# Fitting a nanobody to a bacterial MarR-type protein

A surface that mixes charged, polar and greasy groups poses a chemical problem. A binder has to cover the nonpolar patches while finding partners for the polar groups it takes out of water, all without crowding the backbone. Here that surface belongs to a bacterial HTH marR-type domain-containing protein, and the binder is a 124-residue nanobody. Every structure and binding outcome below is a prediction from modeled complexes, not a measurement.

Target sequence: MLQDAQDFLALWKDLINRVVFLEKRYVFCYEDLRLHPSELHVLLAIHNEPEANATRLAARLGVTKGAVSQALKRLEGKGVIIKSVDPSQKNEVTVLFTTVGRRAVESFLTQRSVARQRFHKHLSSLSETEKETLRRFLEEATSFLPLGK

Starting nanobody: DVQLVESGGGLVQPGGSLRLSCAYSGSGADFYSVDWYRQAPGKERELVAGIRVFYRRYADSTNYADSVKGRFTISRDSAKNTVYLQMNSLKPEDTAVYYCNALAVIGRSGRRYWGQGTQVTVSS

Predicted complex (target, then binder):
């Protein structure tokens, strides 16, 4: 029992470390574009919204407006987005996809959908009792973690 | 090539109604917004109404000039690539040439495109 708990905590720690590593190292490539996770998060927020400004993007992503502005500048420099002044709104700048930027986001979403489908297939092969056991484990394991860390 | 075709203009009495249409098309173009502008004789072209047409979960985001709020309604039919301007309670000061304008992206270039205009005349 105590040794089994240590084994599960080690597996959990290894999973978390891998996620953190991927957030720091992952690069999505589409044609000549190389997109890092911070850029991808911004692009996905734009994809899901009417032409959002930097303030709205920051609120949705839970990051600073400065962080959004930096990501947008990199994306503009890569030819993924362009900025447009909305003539019908208080001269607010809106963000639009270039054709290649839209296709890159769609390609990423397609790849993510494939991976999510594989995960769902694995989960559906489990009994309801096994899924409930996993659910309870994840909920309890999360309670061990400090808030904000 | 991007093309905008306006229709539906005409002569109408004060208090009457008209419905303008703007059909937009273009091979390889992503359309983001379609706006209606108007230009009365001797005046500058002014924004009347606009609508977001880029595909997304929140279908339509619209806006209106103060002078037409409550009287004009902009809408779209995405299956037909057409934007409509329903103009009710028309006044003589609404007399103008009405132009469709679209923001579209081809490749890495975003541009605004204009239609040829359709005349609306409100007089008794």
């Amino acid at each position: 029992m105590l040794q089994d708990a240590q084994d599960f905590l080690a597996l959990w720690k290894d999973l978390i470390n891998r996620v953190v590593f991927l957030e720091k190292r992952y690069v999505f490539c589409y044609e000549d574009l190389r997109l890092h996770p911070s850029e991808l998060h911004v692009l996905l927020a734009i994809h899901n919204e009417p032409e959002a400004n930097a303030t709205r993007l920051a609120a949705r992503l839970g990051v600073t407006k400065g962080a959004v502005s930096q990501a947008l500048k990199r994306l503009e420099g890569k030819g993924v987005i362009i900025k447009s002044v909305d003539p019908s709104q208080k001269n607010e700048v809106t963000v639009l996809f270039t054709t290649v930027g839209r296709r890159a986001v769609e390609s990423f979403l397609t790849q993510r959908s494939v991976a999510r489908q594989r995960f769902h297939k694995h989960l559906s092969s489990l009994s309801e009792t096994e899924k409930e056991t996993l659910r309870r484990f994840l909920e309890e394991a999360t309670s061990f973690l400090p808030l904000g860390k | 090539d991007v093309q905008l075709v306006e229709s539906g203009g005409g002569l109408v009495q004060p208090g009457g109604s008209l419905r303008l249409s703007c059909a937009y098309s273009g091979s390889g173009a992503d359309f983001y917004s379609v706006d209606w502008y108007r230009q009365a004789p001797g005046k500058e072209r002014e924004l009347v109404a606009g609508i977001r047409v880029f595909y997304r979960r929140y279908a339509d985001s619209t806006n209106y000039a103060d002078s037409v709020k409550g009287r004009f309604t902009i809408s779209r039919d995405s299956a037909k690539n057409t934007v409509y301007l329903q103009m009710n309670s028309l006044k003589p000061e609404d007399t103008a040439v009405y132009y469709c304008n679209a923001l579209a992206v081809i490749g890495r270039s975003g541009r605004r495109y204009w239609g040829q205009g359709t005349q609306v005349t409100v007089s008794s």

Residues are numbered sequentially along each chain, not by an antibody scheme. All changes are in the binder, and each round is made on, and compared with, the best design so far.

## The binder's CDR loops

Round 1 combines Y58H in CDR2 with V105I in CDR3, and the design ranks lower than the start. The first change shrinks an aromatic ring and the second lengthens a branched side chain. Neither this design nor the start has a reliable placement on the target, so contacts cannot explain the difference.

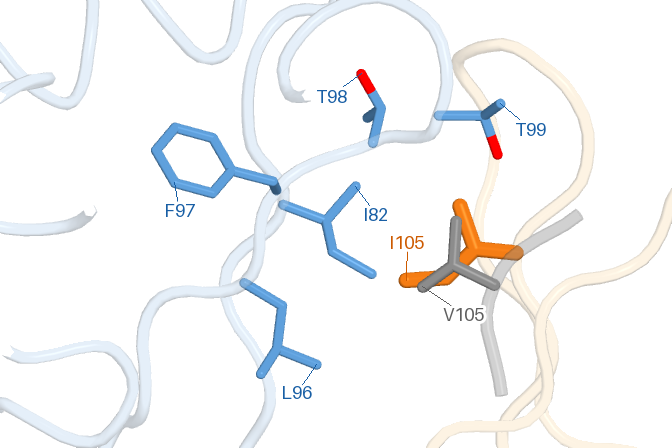
V105I near target I82, L96, F97, T98 and T99, with the old side chain gray, the new one orange and target residues blue, as in all close-ups. Dashes in these pictures mark polar contacts in a single prediction; the description keeps to bonds found in a majority of the models.

In round 2, V105Y and R112S, both in CDR3, are predicted to weaken binding. The loop gains a bulky ring and loses a positive charge, but the binder's position remains uncertain, and the starting design stays.

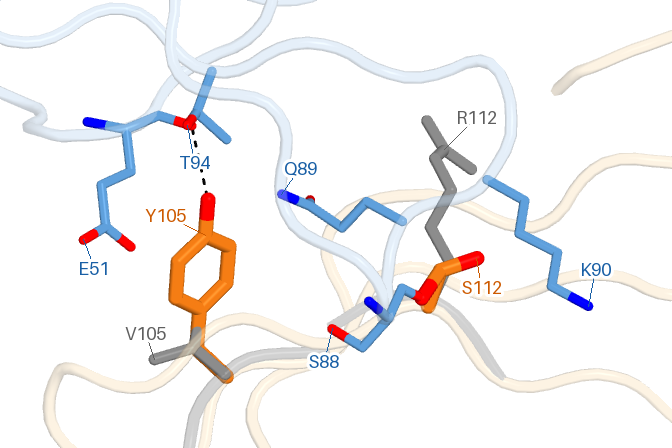
V105Y and R112S, with the old binder laid onto the new pose and target E51, S88, Q89, K90 and T94 drawn.

Round 3 tries R56E and Y58S in CDR2, and predicted affinity is essentially unchanged. Despite a reversed charge and a lost ring, neither new residue finds a lasting partner on the target. The pair is set aside.

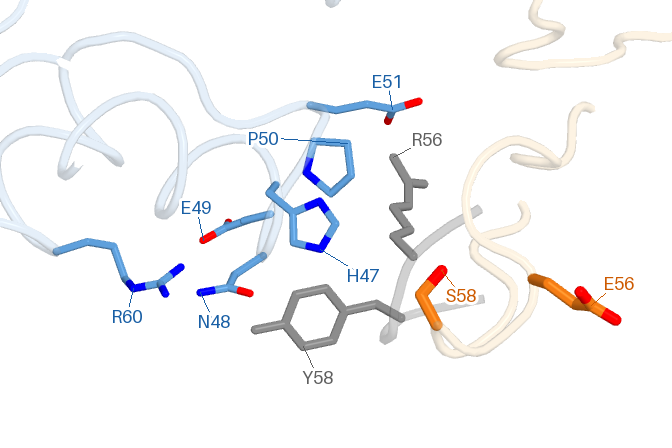
Y58S and R56E near target H47, N48, E49, P50, E51 and R60.

With D35T in CDR1 and G110A in CDR3, round 4 comes out far ahead in the prediction. The binder now has a well-defined position. Its T35 rests against target P87 and hydrogen-bonds to the backbone of target S88, while its A110 only grazes target I82, S84 and L96. Threonine offers a methyl for the proline ring and a hydroxyl for the backbone, and removing aspartate may also avoid repulsion from target D86. The two changes are not separated, so neither can claim the gain. Both are carried forward.

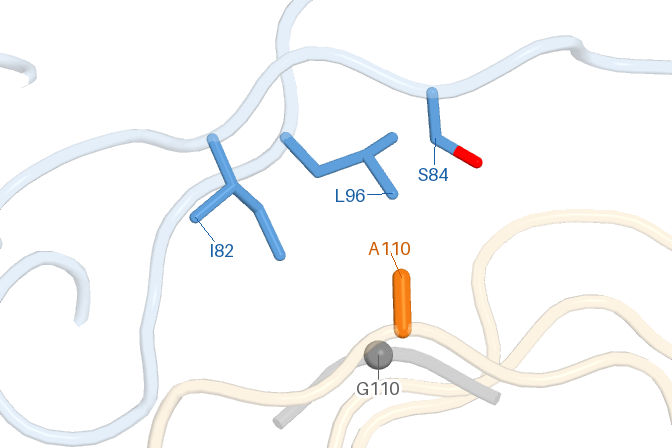
G110A beside target I82, S84 and L96.

## CDR2 and the target's F97 and R102

Round 5 introduces F54R and Y55F in CDR2, and predicted affinity decreases. Binder F54 lies against target F97 and R102, whereas the arginine replacing it brings a positive charge close to R102. Binder F55 keeps the tyrosine's contact with target P50 and adds F97. In this pose, trading aromatic packing for like-charge repulsion is a plausible cost.

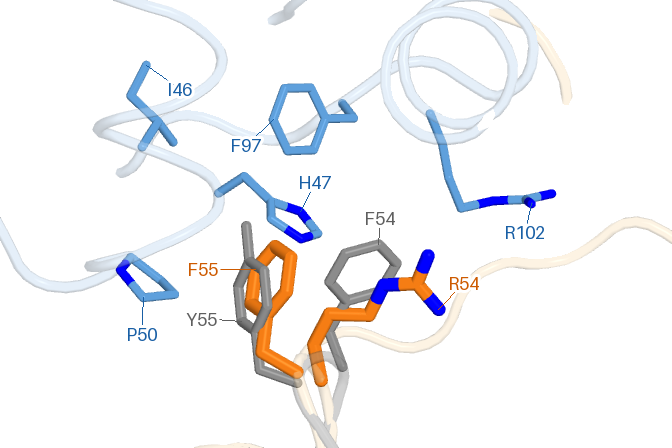
Y55F and F54R among target I46, H47, P50, F97 and R102.

Round 6, R56W in CDR2 with R112Q in CDR3, is predicted to strengthen binding. The changed residues explain little: position 56 has no consistent target contact before or after, and Q112 touches target P87 just as the arginine does. The gains lie in the binder's framework, where Y37 meets target P87 and N63 hydrogen-bonds to the backbone of target S88. Shedding positive charge may let the binder settle differently. This becomes the best design so far.

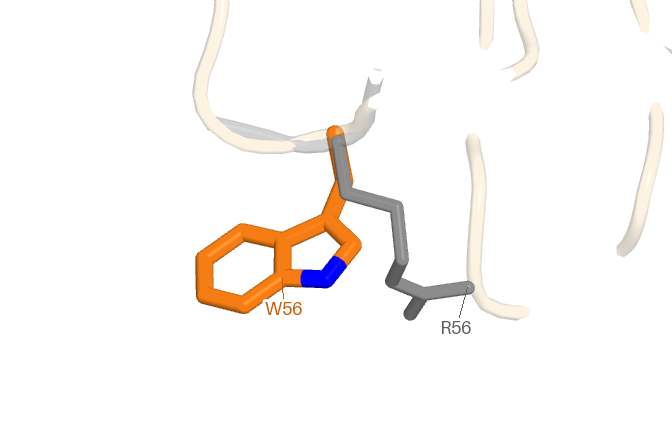
R56W, with no target residue close enough to be drawn.

Y55R in CDR2 and I106V in CDR3 leave predicted binding about level in round 7. Binder Y55 packs against target F97. The arginine instead forms a salt bridge with target E106, but also presses against the like-charged R102. Binder W56 gains packing on target V105 and a hydrogen bond to E106, while binder R52 loses its hydrogen bond to target T94. Position 106 of the binder merely brushes target T99 either way. Gains and losses seem to cancel, and neither change is kept.

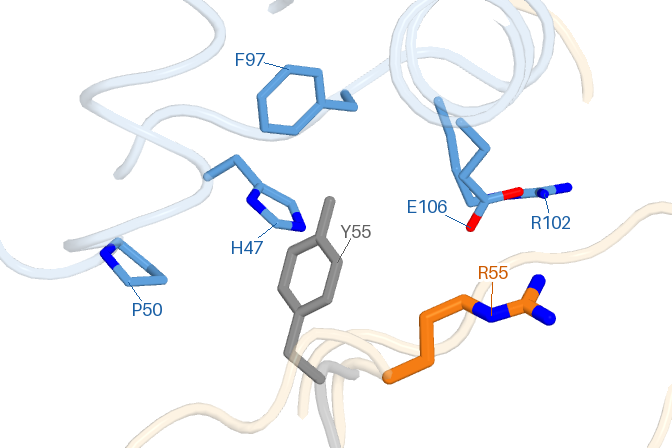
Y55R among target H47, P50, F97, R102 and E106.

## CDR1 and CDR3 along the target's strands

Round 8 makes R108M and Q112D in CDR3, and the design ranks far lower. In the best design so far, binder R108 leans on target T98 and binder Q112 on target P87. With the changes, the complex has no dependable arrangement. Both make the loop less positive, and the aspartate might be unwelcome near target D86, but that is only a guess.

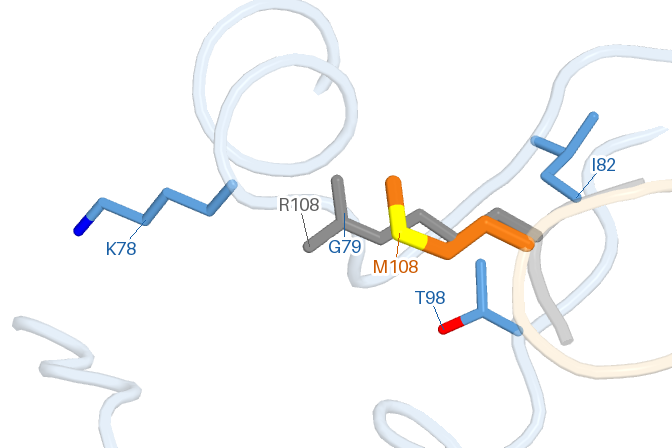
R108M near target K78, G79, I82 and T98.

Two CDR1 changes, Y32W and T35Y, are predicted to diminish binding in round 9. Binder Y32 packs on target L96 and hydrogen-bonds to the backbone of F97, while tryptophan touches both residues but loses that bond. Binder Y35 contacts target P87 and S88 and bonds to D86, yet gives up the threonine's bond to the S88 backbone. Binder N63 gains contact with S88, but binder S33, Y37 and R52 lose their holds on target D86, P87 and Q89, respectively. The larger rings appear to displace a fit that was already close.

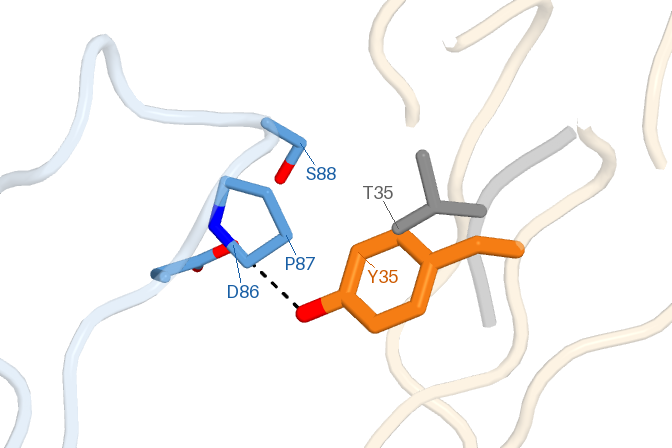
T35Y beside target D86, P87 and S88.

Round 10 pairs T35L in CDR1 with L103V in CDR3, and predicted affinity decreases sharply. The binder no longer has a clear pose. Leucine at 35 lacks the hydroxyl that could bond to the target's S88 backbone, and valine may be too short to reach target D86 and L96 as binder L103 does. Either loss could be responsible.

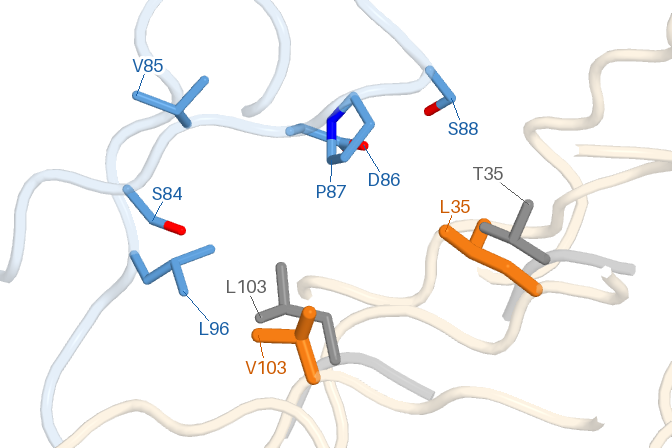
L103V and T35L near target S84, V85, D86, P87, S88 and L96.

In round 11, Y32K in CDR1 and R108K in CDR3 come out far behind in the prediction. Yet binder K32 retains both the packing on target L96 and the bond to the F97 backbone. Binder K108 still touches target T98 and adds G79, and binder F54 picks up target P50 and E51. The contacts do not explain so large a drop, a reminder that keeping the same partners need not preserve the quality of a fit.

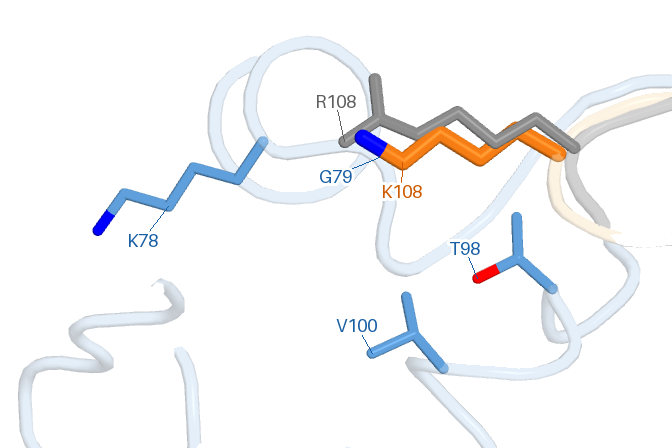
R108K near target K78, G79, T98 and V100.

Round 12 tries Y32D in CDR1 with F54Y in CDR2, which is predicted to weaken binding. Binder D32 still touches target L96 but loses the bond to the F97 backbone, and a carboxylate is a poor companion for leucine. Binder Y54 contacts target P50 instead of F97 and R102. Binder D30 also loses its packing on R102, and the backbone of binder G107 loses its hydrogen bonds to target T99, suggesting a disturbance across the CDR loops.

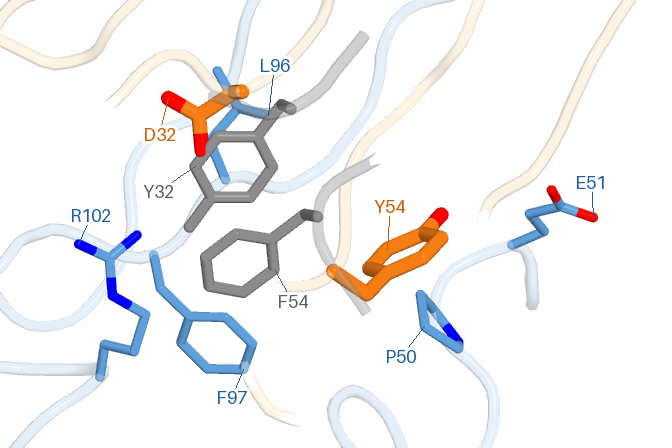
Y32D and F54Y among target P50, E51, L96, F97 and R102.

## The target's charged residues E51 and R102

Round 13 applies F54R and Y55F in CDR2 together with R111G in CDR3, and the design ranks lower. This time binder R54 turns away from target F97 and R102 to pack on P50 and form a salt bridge with E51. Binder F55 moves from target F97 to R102, binder W56 reaches target L109, and binder Y58 engages target H47 and N48. Against that, binder R52 loses target Q89 and binder S61 loses its bond to E51. Position 111 has no steady partner as arginine or glycine, so the contacts leave the decline largely unexplained.

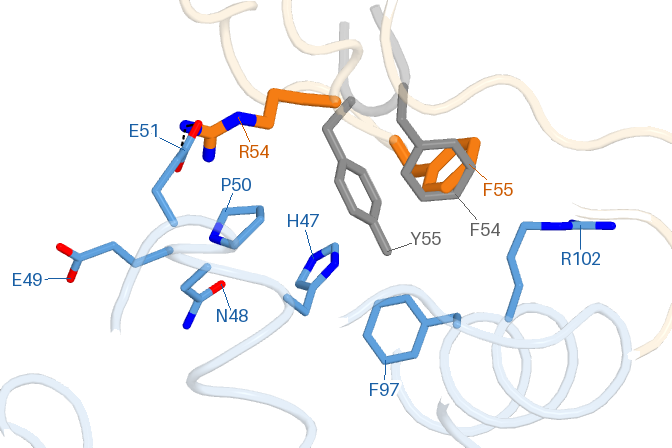
Y55F and F54R among target H47, N48, E49, P50, E51, F97 and R102.

D30T in CDR1 and R108I in CDR3 come out behind in the prediction for round 14. Threonine still packs on target R102 but cannot form the aspartate's salt bridge with it. Isoleucine keeps the arginine's contact with target T98, while binder N63 loses its bond to the target's S88 backbone. The missing charge pair is a likely contributor, though it is not tested alone.

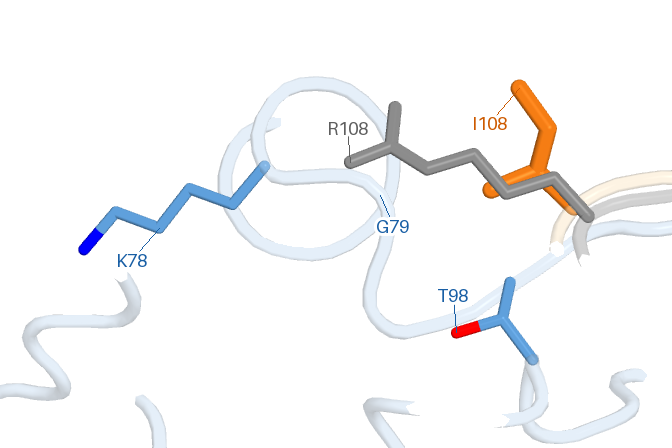
R108I near target K78, G79 and T98.

Round 15 combines F54R, Y55F and R57G, all in CDR2, and is predicted to boost binding. Binder R54 leaves the phenylalanine's place on target F97 and R102 to lie along H47, N48 and P50, bonding to the H47 backbone and pairing with E51. Binder F55 exchanges target F97 for H47 and R102, and its backbone bonds to H47. Binder Y32 gains packing on F97. Binder R52 trades target Q89 for P50 and a bond to the V95 backbone, while binder S61 lets go of E51.

Binder R57 only skims target N48, and G57 makes no lasting contact. Since the same changes at 54 and 55 rank lower in rounds 5 and 13, glycine may give the loop the freedom to seat them. Those designs also differ elsewhere, so this remains an inference. All three changes enter the best design so far.

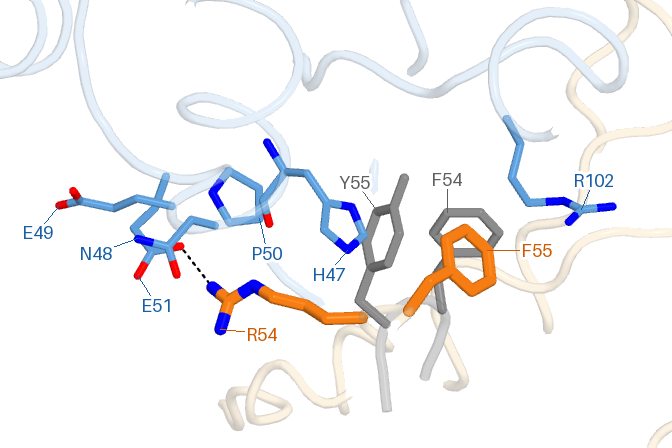
F54R and Y55F, with the old binder laid onto the new pose and target H47, N48, E49, P50, E51 and R102 drawn.

## CDR2 and the target's S88 loop

With G50H, R54Q and W56Y in CDR2, round 16 shows a steep decrease in predicted affinity. Binder W56 by now spans target H47, F97, R102, V105, E106 and L109, of which tyrosine keeps only H47. Binder Q54 just brushes target P50, without the arginine's salt bridge or backbone bond. Binder H50 packs on and bonds to target S88, which glycine hardly touches. Binder L47 and R52 gain contacts too, but binder S33 loses target D86, and binder T35 loses both P87 and the S88 backbone. Any of the three changes could contribute.

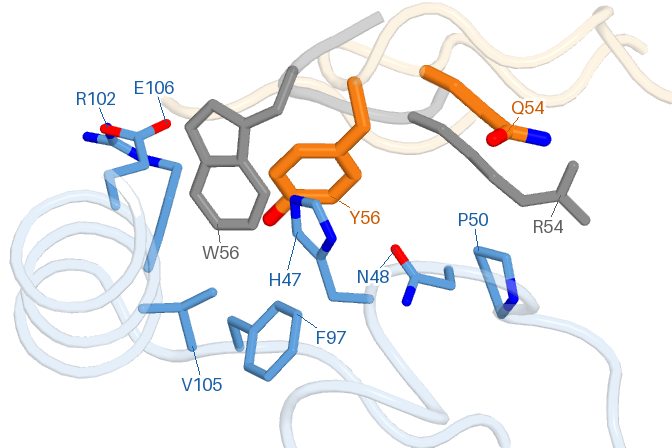
W56Y and R54Q among target H47, N48, P50, F97, R102, V105 and E106.

Round 17 makes G50Y in CDR2 and L103I in CDR3, and ranks far lower. Binder Y50 packs on target S88 and bonds to Q89, and binder L47 again meets S88. Binder I103 keeps the leucine's contact with target D86 but loses L96. The same S33 and T35 contacts vanish as in round 16, which suggests that a ring at binder position 50 pushes the target loop away from CDR1.

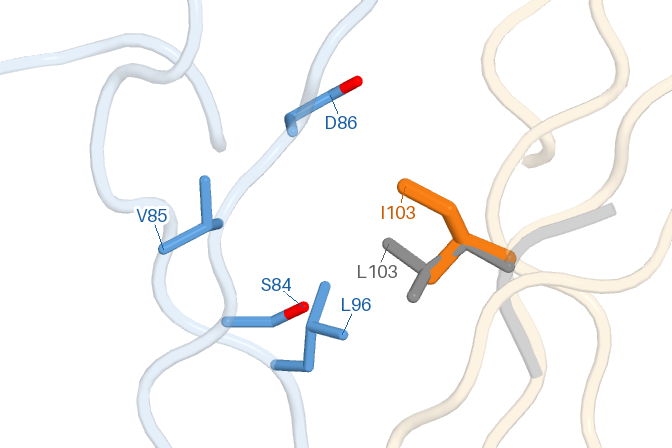
L103I near target S84, V85, D86 and L96.

## The whole interface

The best design overall comes from round 15. It carries D35T, F54R, Y55F, R56W, R57G, G110A and R112Q, ranks far above the start, and has a confidently predicted interface.

Final nanobody: DVQLVESGGGLVQPGGSLRLSCAYSGSGADFYSVTWYRQAPGKERELVAGIRVRFWGYADSTNYADSVKGRFTISRDSAKNTVYLQMNSLKPEDTAVYYCNALAVIGRSARQYWGQGTQVTVSS

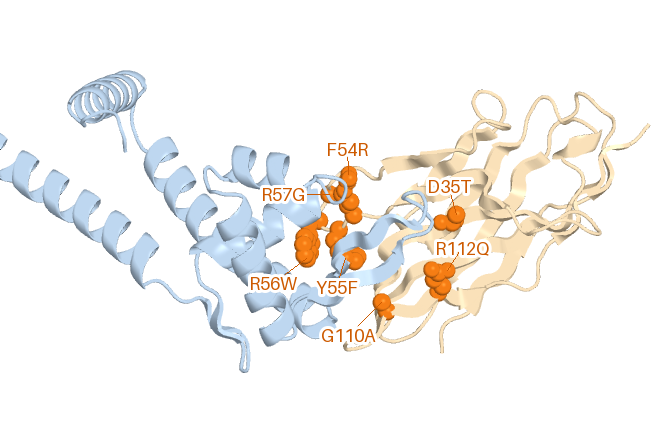
The final complex, with the target pale blue, the binder pale orange and the side chains that differ from the start as orange spheres.

## What this target wants

Around target D86, P87 and S88, the predictions favor a close, partly polar fit. Binder T35 supplies a small side chain that both packs and hydrogen-bonds, flanked by Y37 and Q112 on the proline. Binder S33 and R52 satisfy D86, and glycine at 50 leaves room.

Along the target's strands, they favor nonpolar packing alongside backbone hydrogen bonds. Binder Y32 covers target L96 and F97, binder L103 and V105 share L96, and binder G107 and R108 meet target T99 and T98.

At the helices, they favor a broad aromatic at binder 56, supported by F55 and Y58, with flexible glycine at 57. Charges are best matched as binder D30 to target R102 and binder R54 to target E51.

The predictions argue against bulk at binder 35 or 50, replacing Y32, L103 or R108, and bringing a positive charge beside target R102 without a compensating partner. Because every round makes several changes together, these preferences are surer as a pattern than at any single position.